Nanobody recognition of an archaeal ACT domain protein

The target was an ACT domain protein from an uncultured archaeon. Its binding site centred on the exposed face of a helix and the loops on either side. The binder was a 120-residue nanobody.

Target sequence: MKQLTIVTDDRVGLLADISYILGRSRINIDSISAGVAGGKAFINLSINDASRATALLKTNKYEVVESDMLVVKLPDTPGELAAVSKKLTDANISIQSVAVLAKGENVVFDGIKVDKIESARKLLKEYIDFEK

Starting nanobody sequence: QVQLVESGGGLVQPGGSLRLSCAASGFTFRNYPMSWVRQAPGEGFEWVSSIITNGGTFDGDSAKGRFTTSRDDAKNTLYLQMSNLQPEDTGVYYCATIRVYGDDITLDSWGQGTQVTVSS

Modelled complex:
Amino acid sequence: MKQLTIVTDDRVGLLADISYILGRSRINIDSISAGVAGGKAFINLSINDASRATALLKTNKYEVVESDMLVVKLPDTPGELAAVSKKLTDANISIQSVAVLAKGENVVFDGIKVDKIESARKLLKEYIDFEK
Amino acid sequence: QVQLVESGGGLVQPGGSLRLSCAASGFTFRNYPMSWVRQAPGEGFEWVSSIITNGGTFDGDSAKGRFTTSRDDAKNTLYLQMSNLQPEDTGVYYCATIRVYGDDITLDSWGQGTQVTVSS
């Protein structure tokens, strides 16, 4: 099961549109989580055909996060990113880059490029549920 | 309660045009994708077109090049502009709300339909 992250300007109807676009092509969405910060929406999809979904979303002018980048939701407090970095390092996962994607009230969405994306996703599962 | 009321059907000659309307109430129309479907006499339902909340449209084979789907969110109204109508376009036209679950798309609420008849 693969994951995609969509980053777009926040608006009402986003999830309905994305669900329809993917459903028309019979791409099954196993789970969705969405978060908002700084006027941007971050949408994680767990899906069975990431290649077709990525192509279809890009054709419909959505921005899909690079496949080696994990988007995490963190409290906007000192030490939170360092704790995530330590978890990755302790699991022998190399961090290639970190970027702040958006900041909201007491929350930050960070993009973390890693060498072992699936391992990182499993390790940081609690940080990629944007609704918690 | 969701209510959808189609209008604008009628009798036209081959090659003619009609504009169908669908007045929506009982839900926040601008947040939902919508569809047009039709049923010819003695036939099953045929998907005509859909429109998503950002205005993007998806057309069935019968609609491509001849029908234009639009929405006016300020008026809670869905439109189908039909041109170059042919006898094969005769039927009852319905607007419907869309529900998606995984890869399964269903039409959730339907209007009563409006009759379109194309004949000499």

All structures and binding effects described here were computed, and would have to be confirmed by experiment. Residues are numbered sequentially along each chain, without an antibody numbering scheme.

In the starting model, the nanobody's three binding loops, CDR1 to CDR3, gathered around the target helix bearing D17, Y20 and R24. Target Y20 lay among binder S50, I52, F58, I98, V100 and I105, and was hydrogen-bonded to S50. Each mutant was made from the working design, the best found up to that point, and compared with it. Substituted residues always belong to the binder.

1. The first mutant was T53→H/F58→L/I105→S. In CDR2, T53 had hydrogen-bonded to target R11 and D17, and F58 had rested on target Y20 and R24. I105, in CDR3, had covered target Y20, G23 and R24. The mutant came out far behind in the prediction. No reliable binding pose emerged. Crowding at position 53 and thinner nonpolar cover on the helix were both plausible causes, but could not be separated.

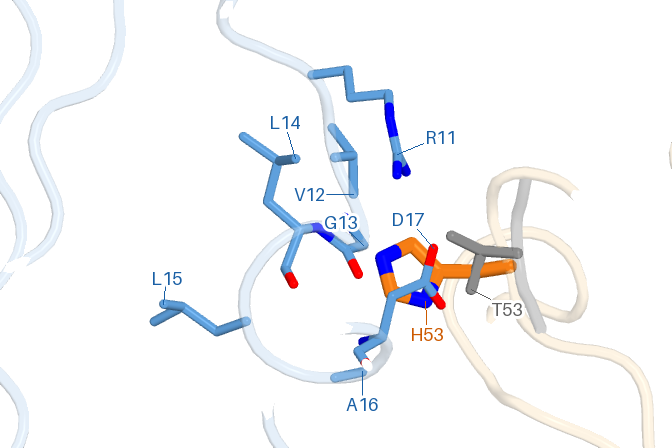
T53→H near target R11, G13 and D17, with the old side chain gray, the new one orange and target residues blue. Here and below, any dashes link polar atoms that lie close in one sampled model; the discussion ignores those that don't recur across predictions.

2. N54→S shortened a CDR2 residue that had leaned on target R11 and made a backbone hydrogen bond to target D17. In the prediction it came out ahead, and it became the working design. Serine kept the backbone bond and gave up the R11 contact. The contacts did not explain the gain, though they suggested that the asparagine side chain was dispensable.

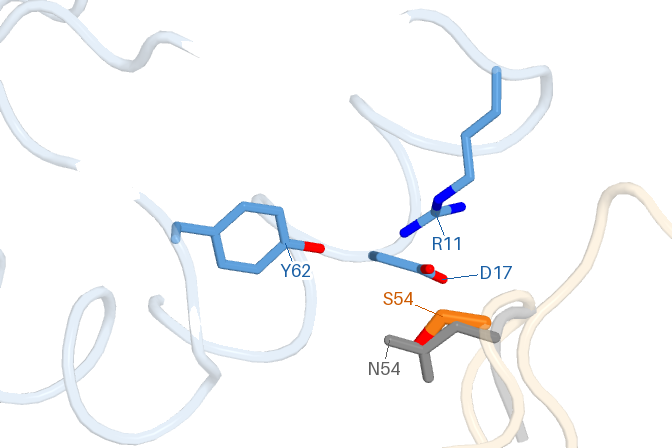
N54→S beside target R11 and D17.

3. G102→L added a side chain in CDR3, where glycine had only grazed target N28. This mutant came out ahead in the prediction and was carried forward. Leucine lay against target I29, D30, S31 and I32, reaching the strand beside the helix, while its backbone hydrogen-bonded to target S19. Binder V100 gained contact with target A16, and binder D103 left target R26 to bond with the backbone of target I29. The leucine probably buried unused surface and helped seat the whole loop.

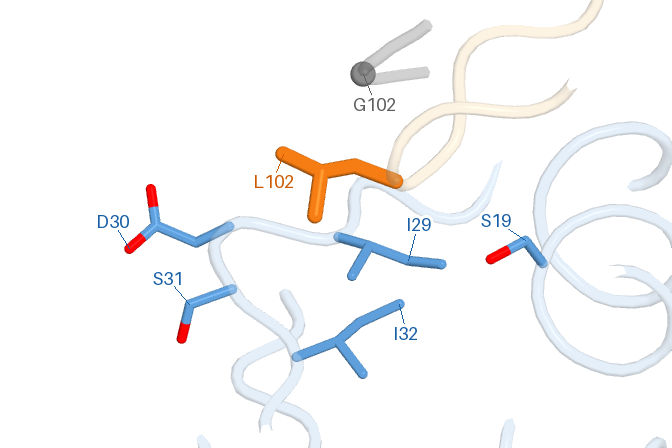
G102→L with target S19 and I29 to I32.

4. T53→H/D103→V/I105→W altered the threonine bonded to target R11 and D17, the aspartate against target N28 and I29, and the isoleucine over target Y20, G23 and R24. The prediction put it far behind the working design. The complex could not be modelled with confidence. Histidine and tryptophan may have been too bulky, and valine could not reproduce the aspartate's hydrogen bond, but none was tested alone.

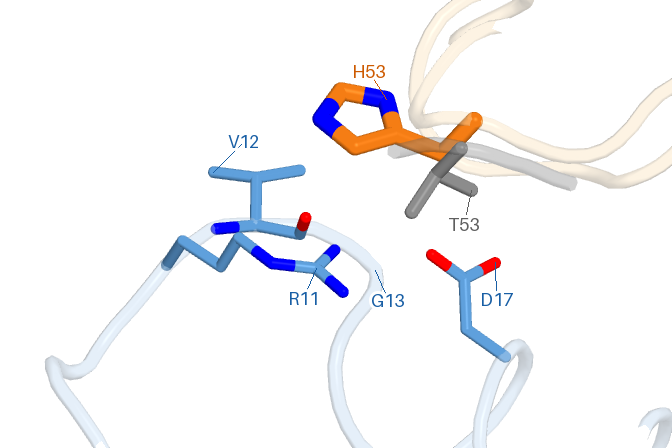
T53→H with target R11, V12, G13 and D17.

5. V100→Q/D103→Y/I105→Q was confined to CDR3. V100 had touched target A16, S19 and Y20, D103 had bonded to the target I29 backbone, and I105 had lain along the helix. The mutant came out far behind in the prediction. Q100 found no stable contact and Y103 only brushed the target, although Q105 bonded to the backbone of target S19. Binder L102 lost its own bond to S19 and its contacts with target I29 and S31. Together, the larger side chains seemed to have unseated the loop.

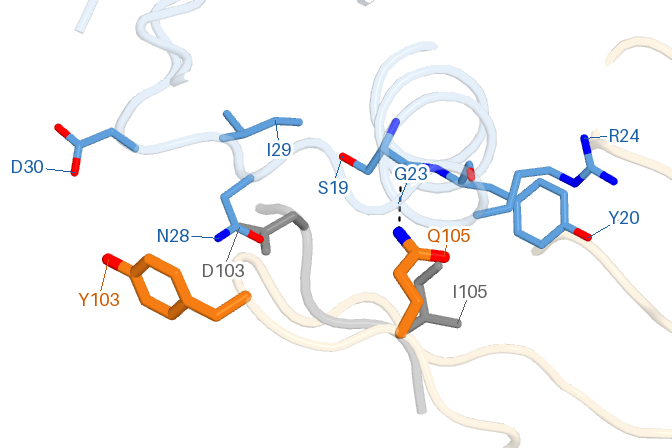
I105→Q and D103→Y among target S19, Y20, G23, R24 and N28 to D30.

6. I52→T/S54→Q/L102→G affected both CDR2 and CDR3. I52 had nestled against target D17, Y20 and I21, S54 had made a backbone bond to D17, and L102 had covered target I29 to I32. This combination fell far behind in the prediction. It yielded no dependable pose. Restoring glycine undid an earlier gain, and threonine reduced the nonpolar surface facing the helix, so the damage may have had several sources.

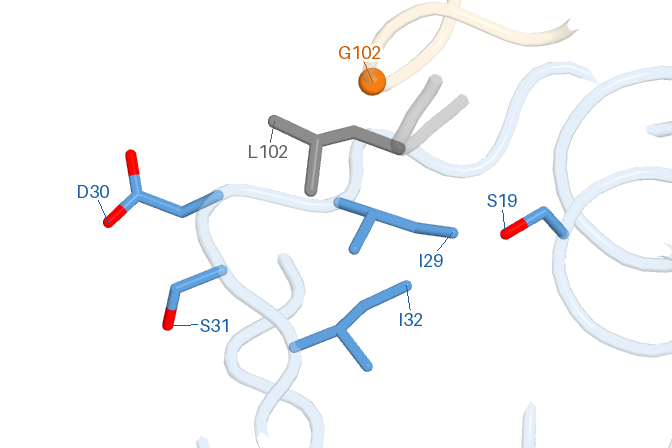
L102→G opposite target S19 and I29 to I32.

7. F58→S removed the aromatic ring that had rested on target Y20 and R24. It came out behind in the prediction. Serine still reached R24, as binder framework residue W47 now did, but position 58 no longer touched Y20. The ring's cover over the tyrosine was probably worth more than the new contact.

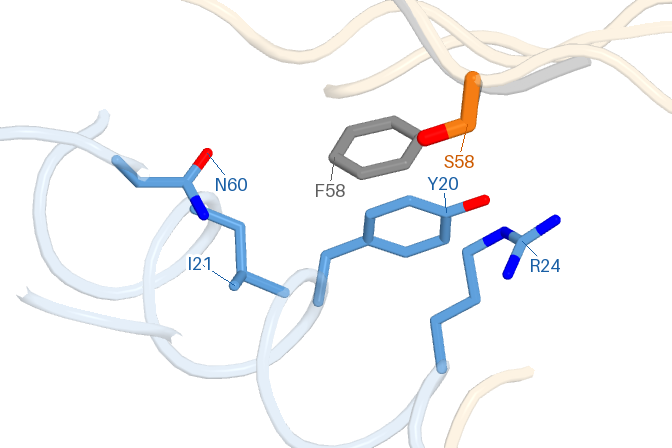
F58→S near target Y20, I21 and R24.

8. I52→T/V100→L/I105→F changed residues on different sides of target Y20. I52 had also met target D17 and I21, V100 target A16 and S19, and I105 target G23 and R24. In the prediction, the mutant finished far behind. No credible pose was found. Shrinking one neighbour of the tyrosine while enlarging others may have spoiled the fit, even though the larger residues were hydrophobic.

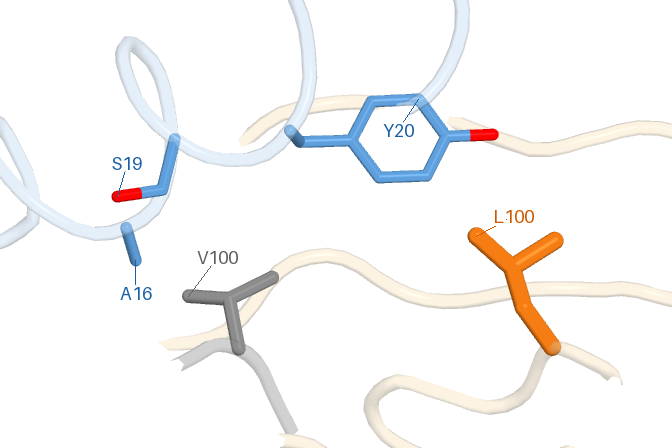
V100→L beside target A16, S19 and Y20.

9. L102→Y put an aromatic ring where leucine had lain on target I29 to I32. The prediction left it about level with the working design, which kept leucine. Tyrosine touched the same residues and preserved the backbone bond to target S19. This patch appeared to reward a substantial side chain while leaving latitude in its shape.

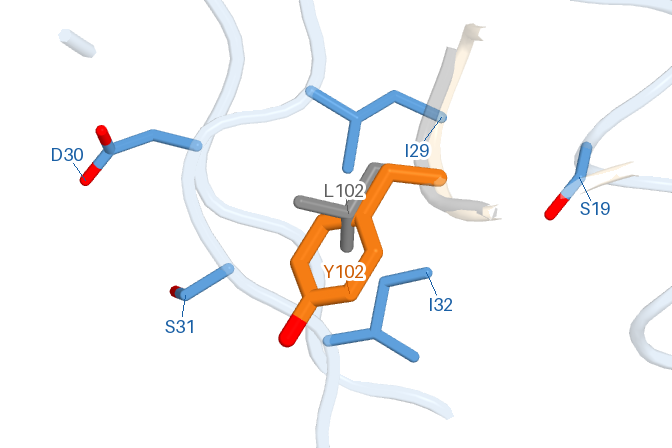
L102→Y with target S19 and I29 to I32.

10. T53→N exchanged one polar residue for another. Threonine had sat against target G13 and D17 and hydrogen-bonded to target R11 and D17. The mutant came out far behind in the prediction. Asparagine kept the bonds to D17 but not to R11, and binder N31 lost touch with target V12. Hydrogen-bonding ability was evidently not enough. The longer side chain, lacking threonine's branch next to the backbone, may have fitted this corner poorly.

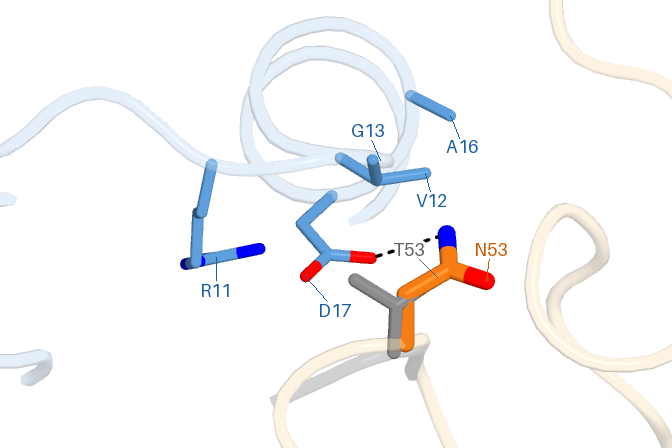
T53→N among target R11, V12, G13 and D17.

11. S50→T/F58→I/I105→G again involved the surroundings of target Y20. S50 had hydrogen-bonded to it, while F58 and I105 had each touched both it and target R24. The prediction placed this mutant far behind. Its position on the target was left uncertain. Losing the ring at 58 and the whole side chain at 105 would be expected to uncover the helix, and the effect of threonine at 50 could not be judged.

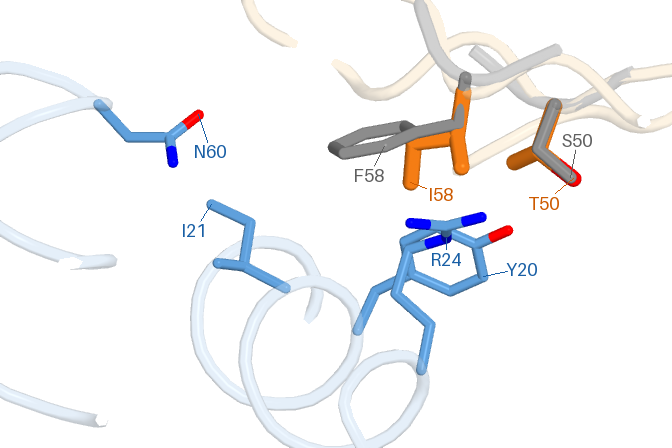
F58→I and S50→T around target Y20, I21 and R24.

12. I52→N introduced an amide where isoleucine had fitted against target D17, Y20 and I21. This single substitution came out far behind in the prediction. No trustworthy pose remained. Since the two side chains are similar in size, polarity was the likely problem: an amide facing Y20 and I21 would shed water with little to bond to in return.

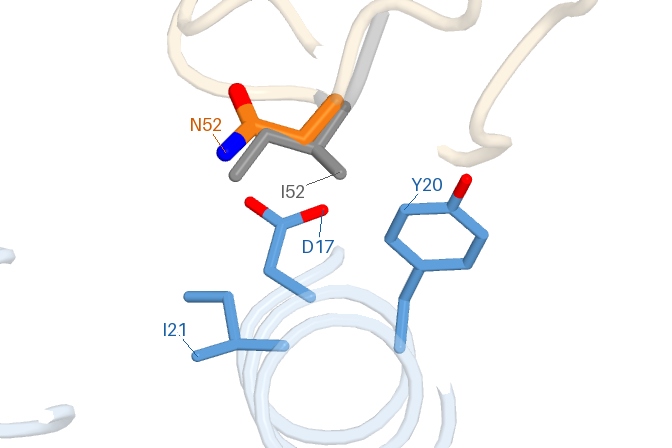
I52→N facing target D17, Y20 and I21.

13. P33→I/I52→L/V100→T made a change in each loop. P33, in CDR1, had touched target A16, I52 had met target D17, Y20 and I21, and V100 had met target A16, S19 and Y20. The mutant came out ahead in the prediction, and all three substitutions passed into the working design. I33 reached Y20 as well as A16, L52 kept the isoleucine's partners, and T100 held S19 and Y20 but not A16. Binder F58 also gained target I21. Closer nonpolar packing on the helix was a reasonable explanation, though no single substitution could be credited.

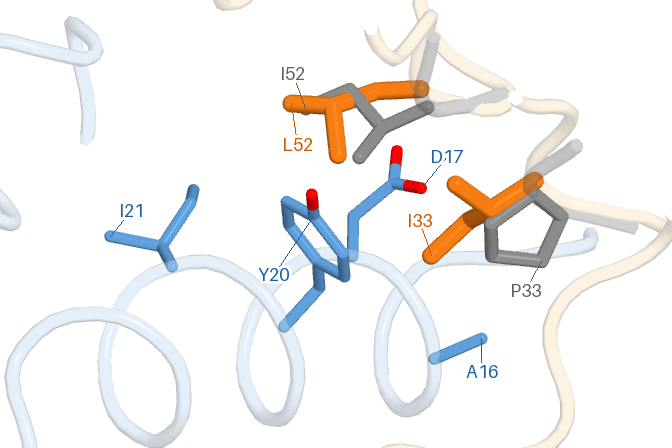
I52→L and P33→I with target A16, D17, Y20 and I21.

14. L52→F enlarged the side chain lying against target D17, Y20 and I21. In the prediction it came out behind. Phenylalanine touched the same residues, but binder F58 lost target I21, and binder W47 met target R24. The ring may have displaced its neighbour, suggesting that position 52 needed moderate size as well as hydrophobicity.

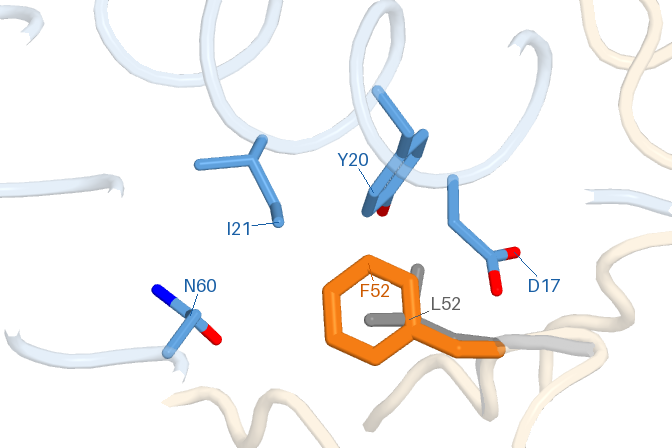
L52→F against target D17, Y20 and I21.

15. R30→Q/N31→D/F58→Y combined changes in CDR1 and CDR2. R30 had scarcely reached target V12, N31 had rested on it, and F58 had covered target Y20, I21 and R24. The mutant came out roughly even in the prediction and was not adopted. Q30 made no lasting contact, while D31 stayed on V12. Y58 kept Y20 and R24 but lost I21, and binder W47 touched R24. Barring effects that cancelled, the CDR1 edge tolerated a change of charge and position 58 an added hydroxyl.

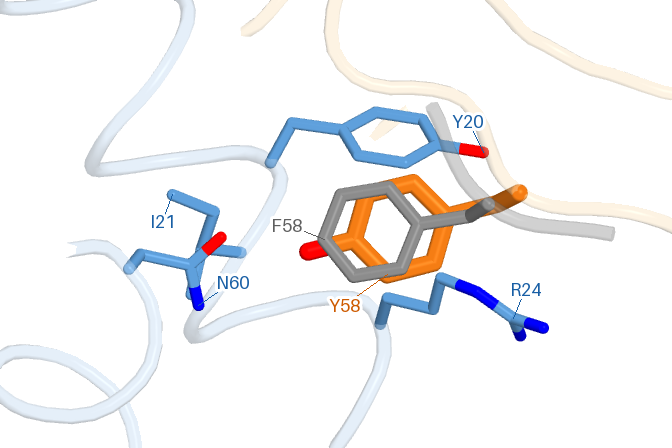
F58→Y beside target Y20, I21 and R24.

16. T53→V replaced a hydroxyl with a methyl group. In the working design, threonine had hydrogen-bonded to target R11, D17 and the backbone of G13. The prediction showed little difference, and threonine was retained. Valine lost the side-chain bonds but still lay against G13 and D17 and kept the backbone bond to D17. Set beside the asparagine result, obtained in an earlier design, this suggested that a compact, branched shape mattered more here than polarity.

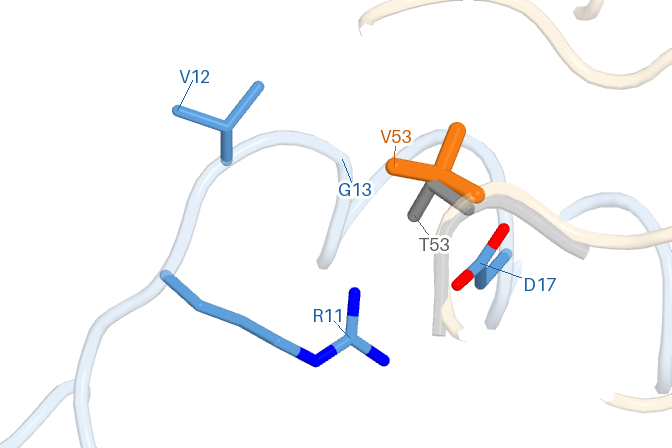
T53→V near target R11, G13 and D17.

17. D103→S removed the charge from a residue that had touched target N28 and I29 and bonded to the I29 backbone. It came out about level in the prediction, so aspartate stayed. Serine preserved those contacts and added a hydrogen bond to N28. A small polar group apparently sufficed, and the extra bond brought no evident benefit.

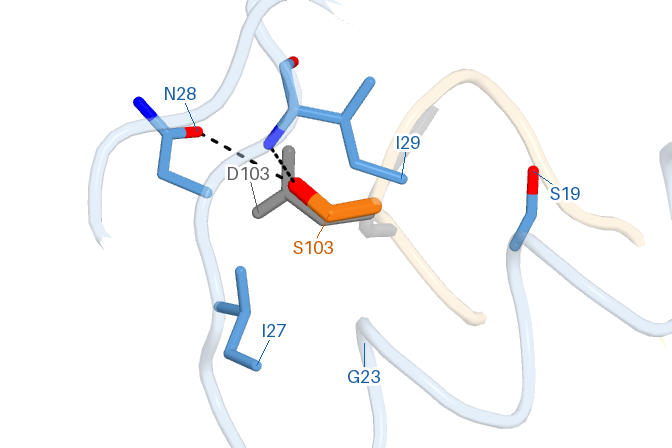
D103→S with target N28 and I29.

18. I33→L/F58→Y/T100→R revisited residues around target Y20. I33 had also touched target A16, F58 target I21 and R24, and T100 target S19. This mutant came out far behind in the prediction. L33 kept its partners and Y58 lost I21, while R100 had no persistent contact. Binder L102 and D103 lost their hydrogen bonds to target S19 and I29. Because Y58 had been tolerated before, and Q100 had accompanied a similar loosening of CDR3, arginine was the main suspect, although it was not tested alone.

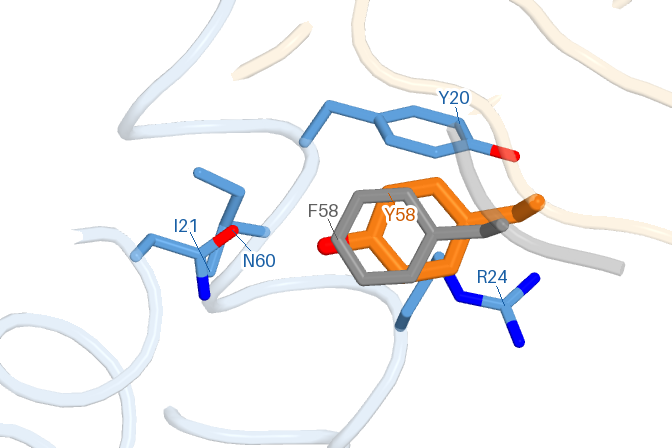
F58→Y next to target Y20, I21 and R24.

The best design overall was mutant 13, which carried P33→I/I52→L/N54→S/V100→T/G102→L relative to the starting nanobody. It came out far ahead of the start in the prediction, and its interface was modelled with confidence.

Final nanobody sequence: QVQLVESGGGLVQPGGSLRLSCAASGFTFRNYIMSWVRQAPGEGFEWVSSILTSGGTFDGDSAKGRFTTSRDDAKNTLYLQMSNLQPEDTGVYYCATIRTYLDDITLDSWGQGTQVTVSS

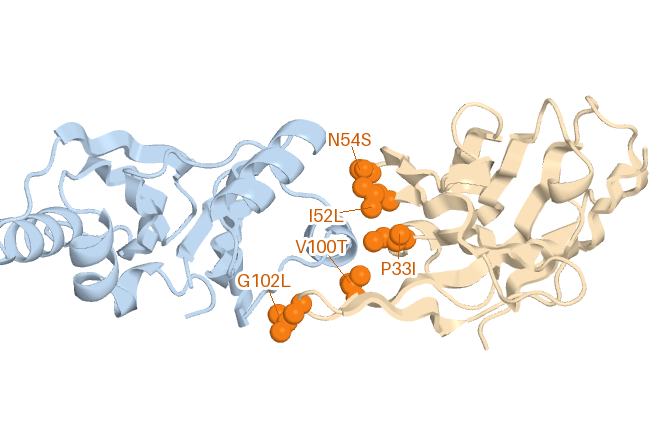
The final complex, with the target pale blue, the binder pale orange and the side chains that differ from the start as orange spheres.

The predictions favored a binder that enclosed target Y20 with close-fitting, largely nonpolar side chains. Binder I33, L52, F58, I98, T100 and I105 formed that enclosure, and S50 supplied a hydrogen bond. Position 52 did best with a medium aliphatic residue and position 58 with an aromatic ring. Position 100 suited compact valine or threonine, and I105 appeared worth keeping, though both positions were varied only alongside others.

On the flanks, the predictions favored a small branched residue at binder 53 and serine at 54, with their backbones bonded to target D17. They also favored leucine or tyrosine at binder 102, over target I29 to I32, and aspartate or serine at 103, bonded to the target I29 backbone. The choices to avoid were asparagine at 52 or 53, phenylalanine at 52, serine at 58 and glycine at 102. On less direct evidence, so were histidine at 53 and long side chains at 100.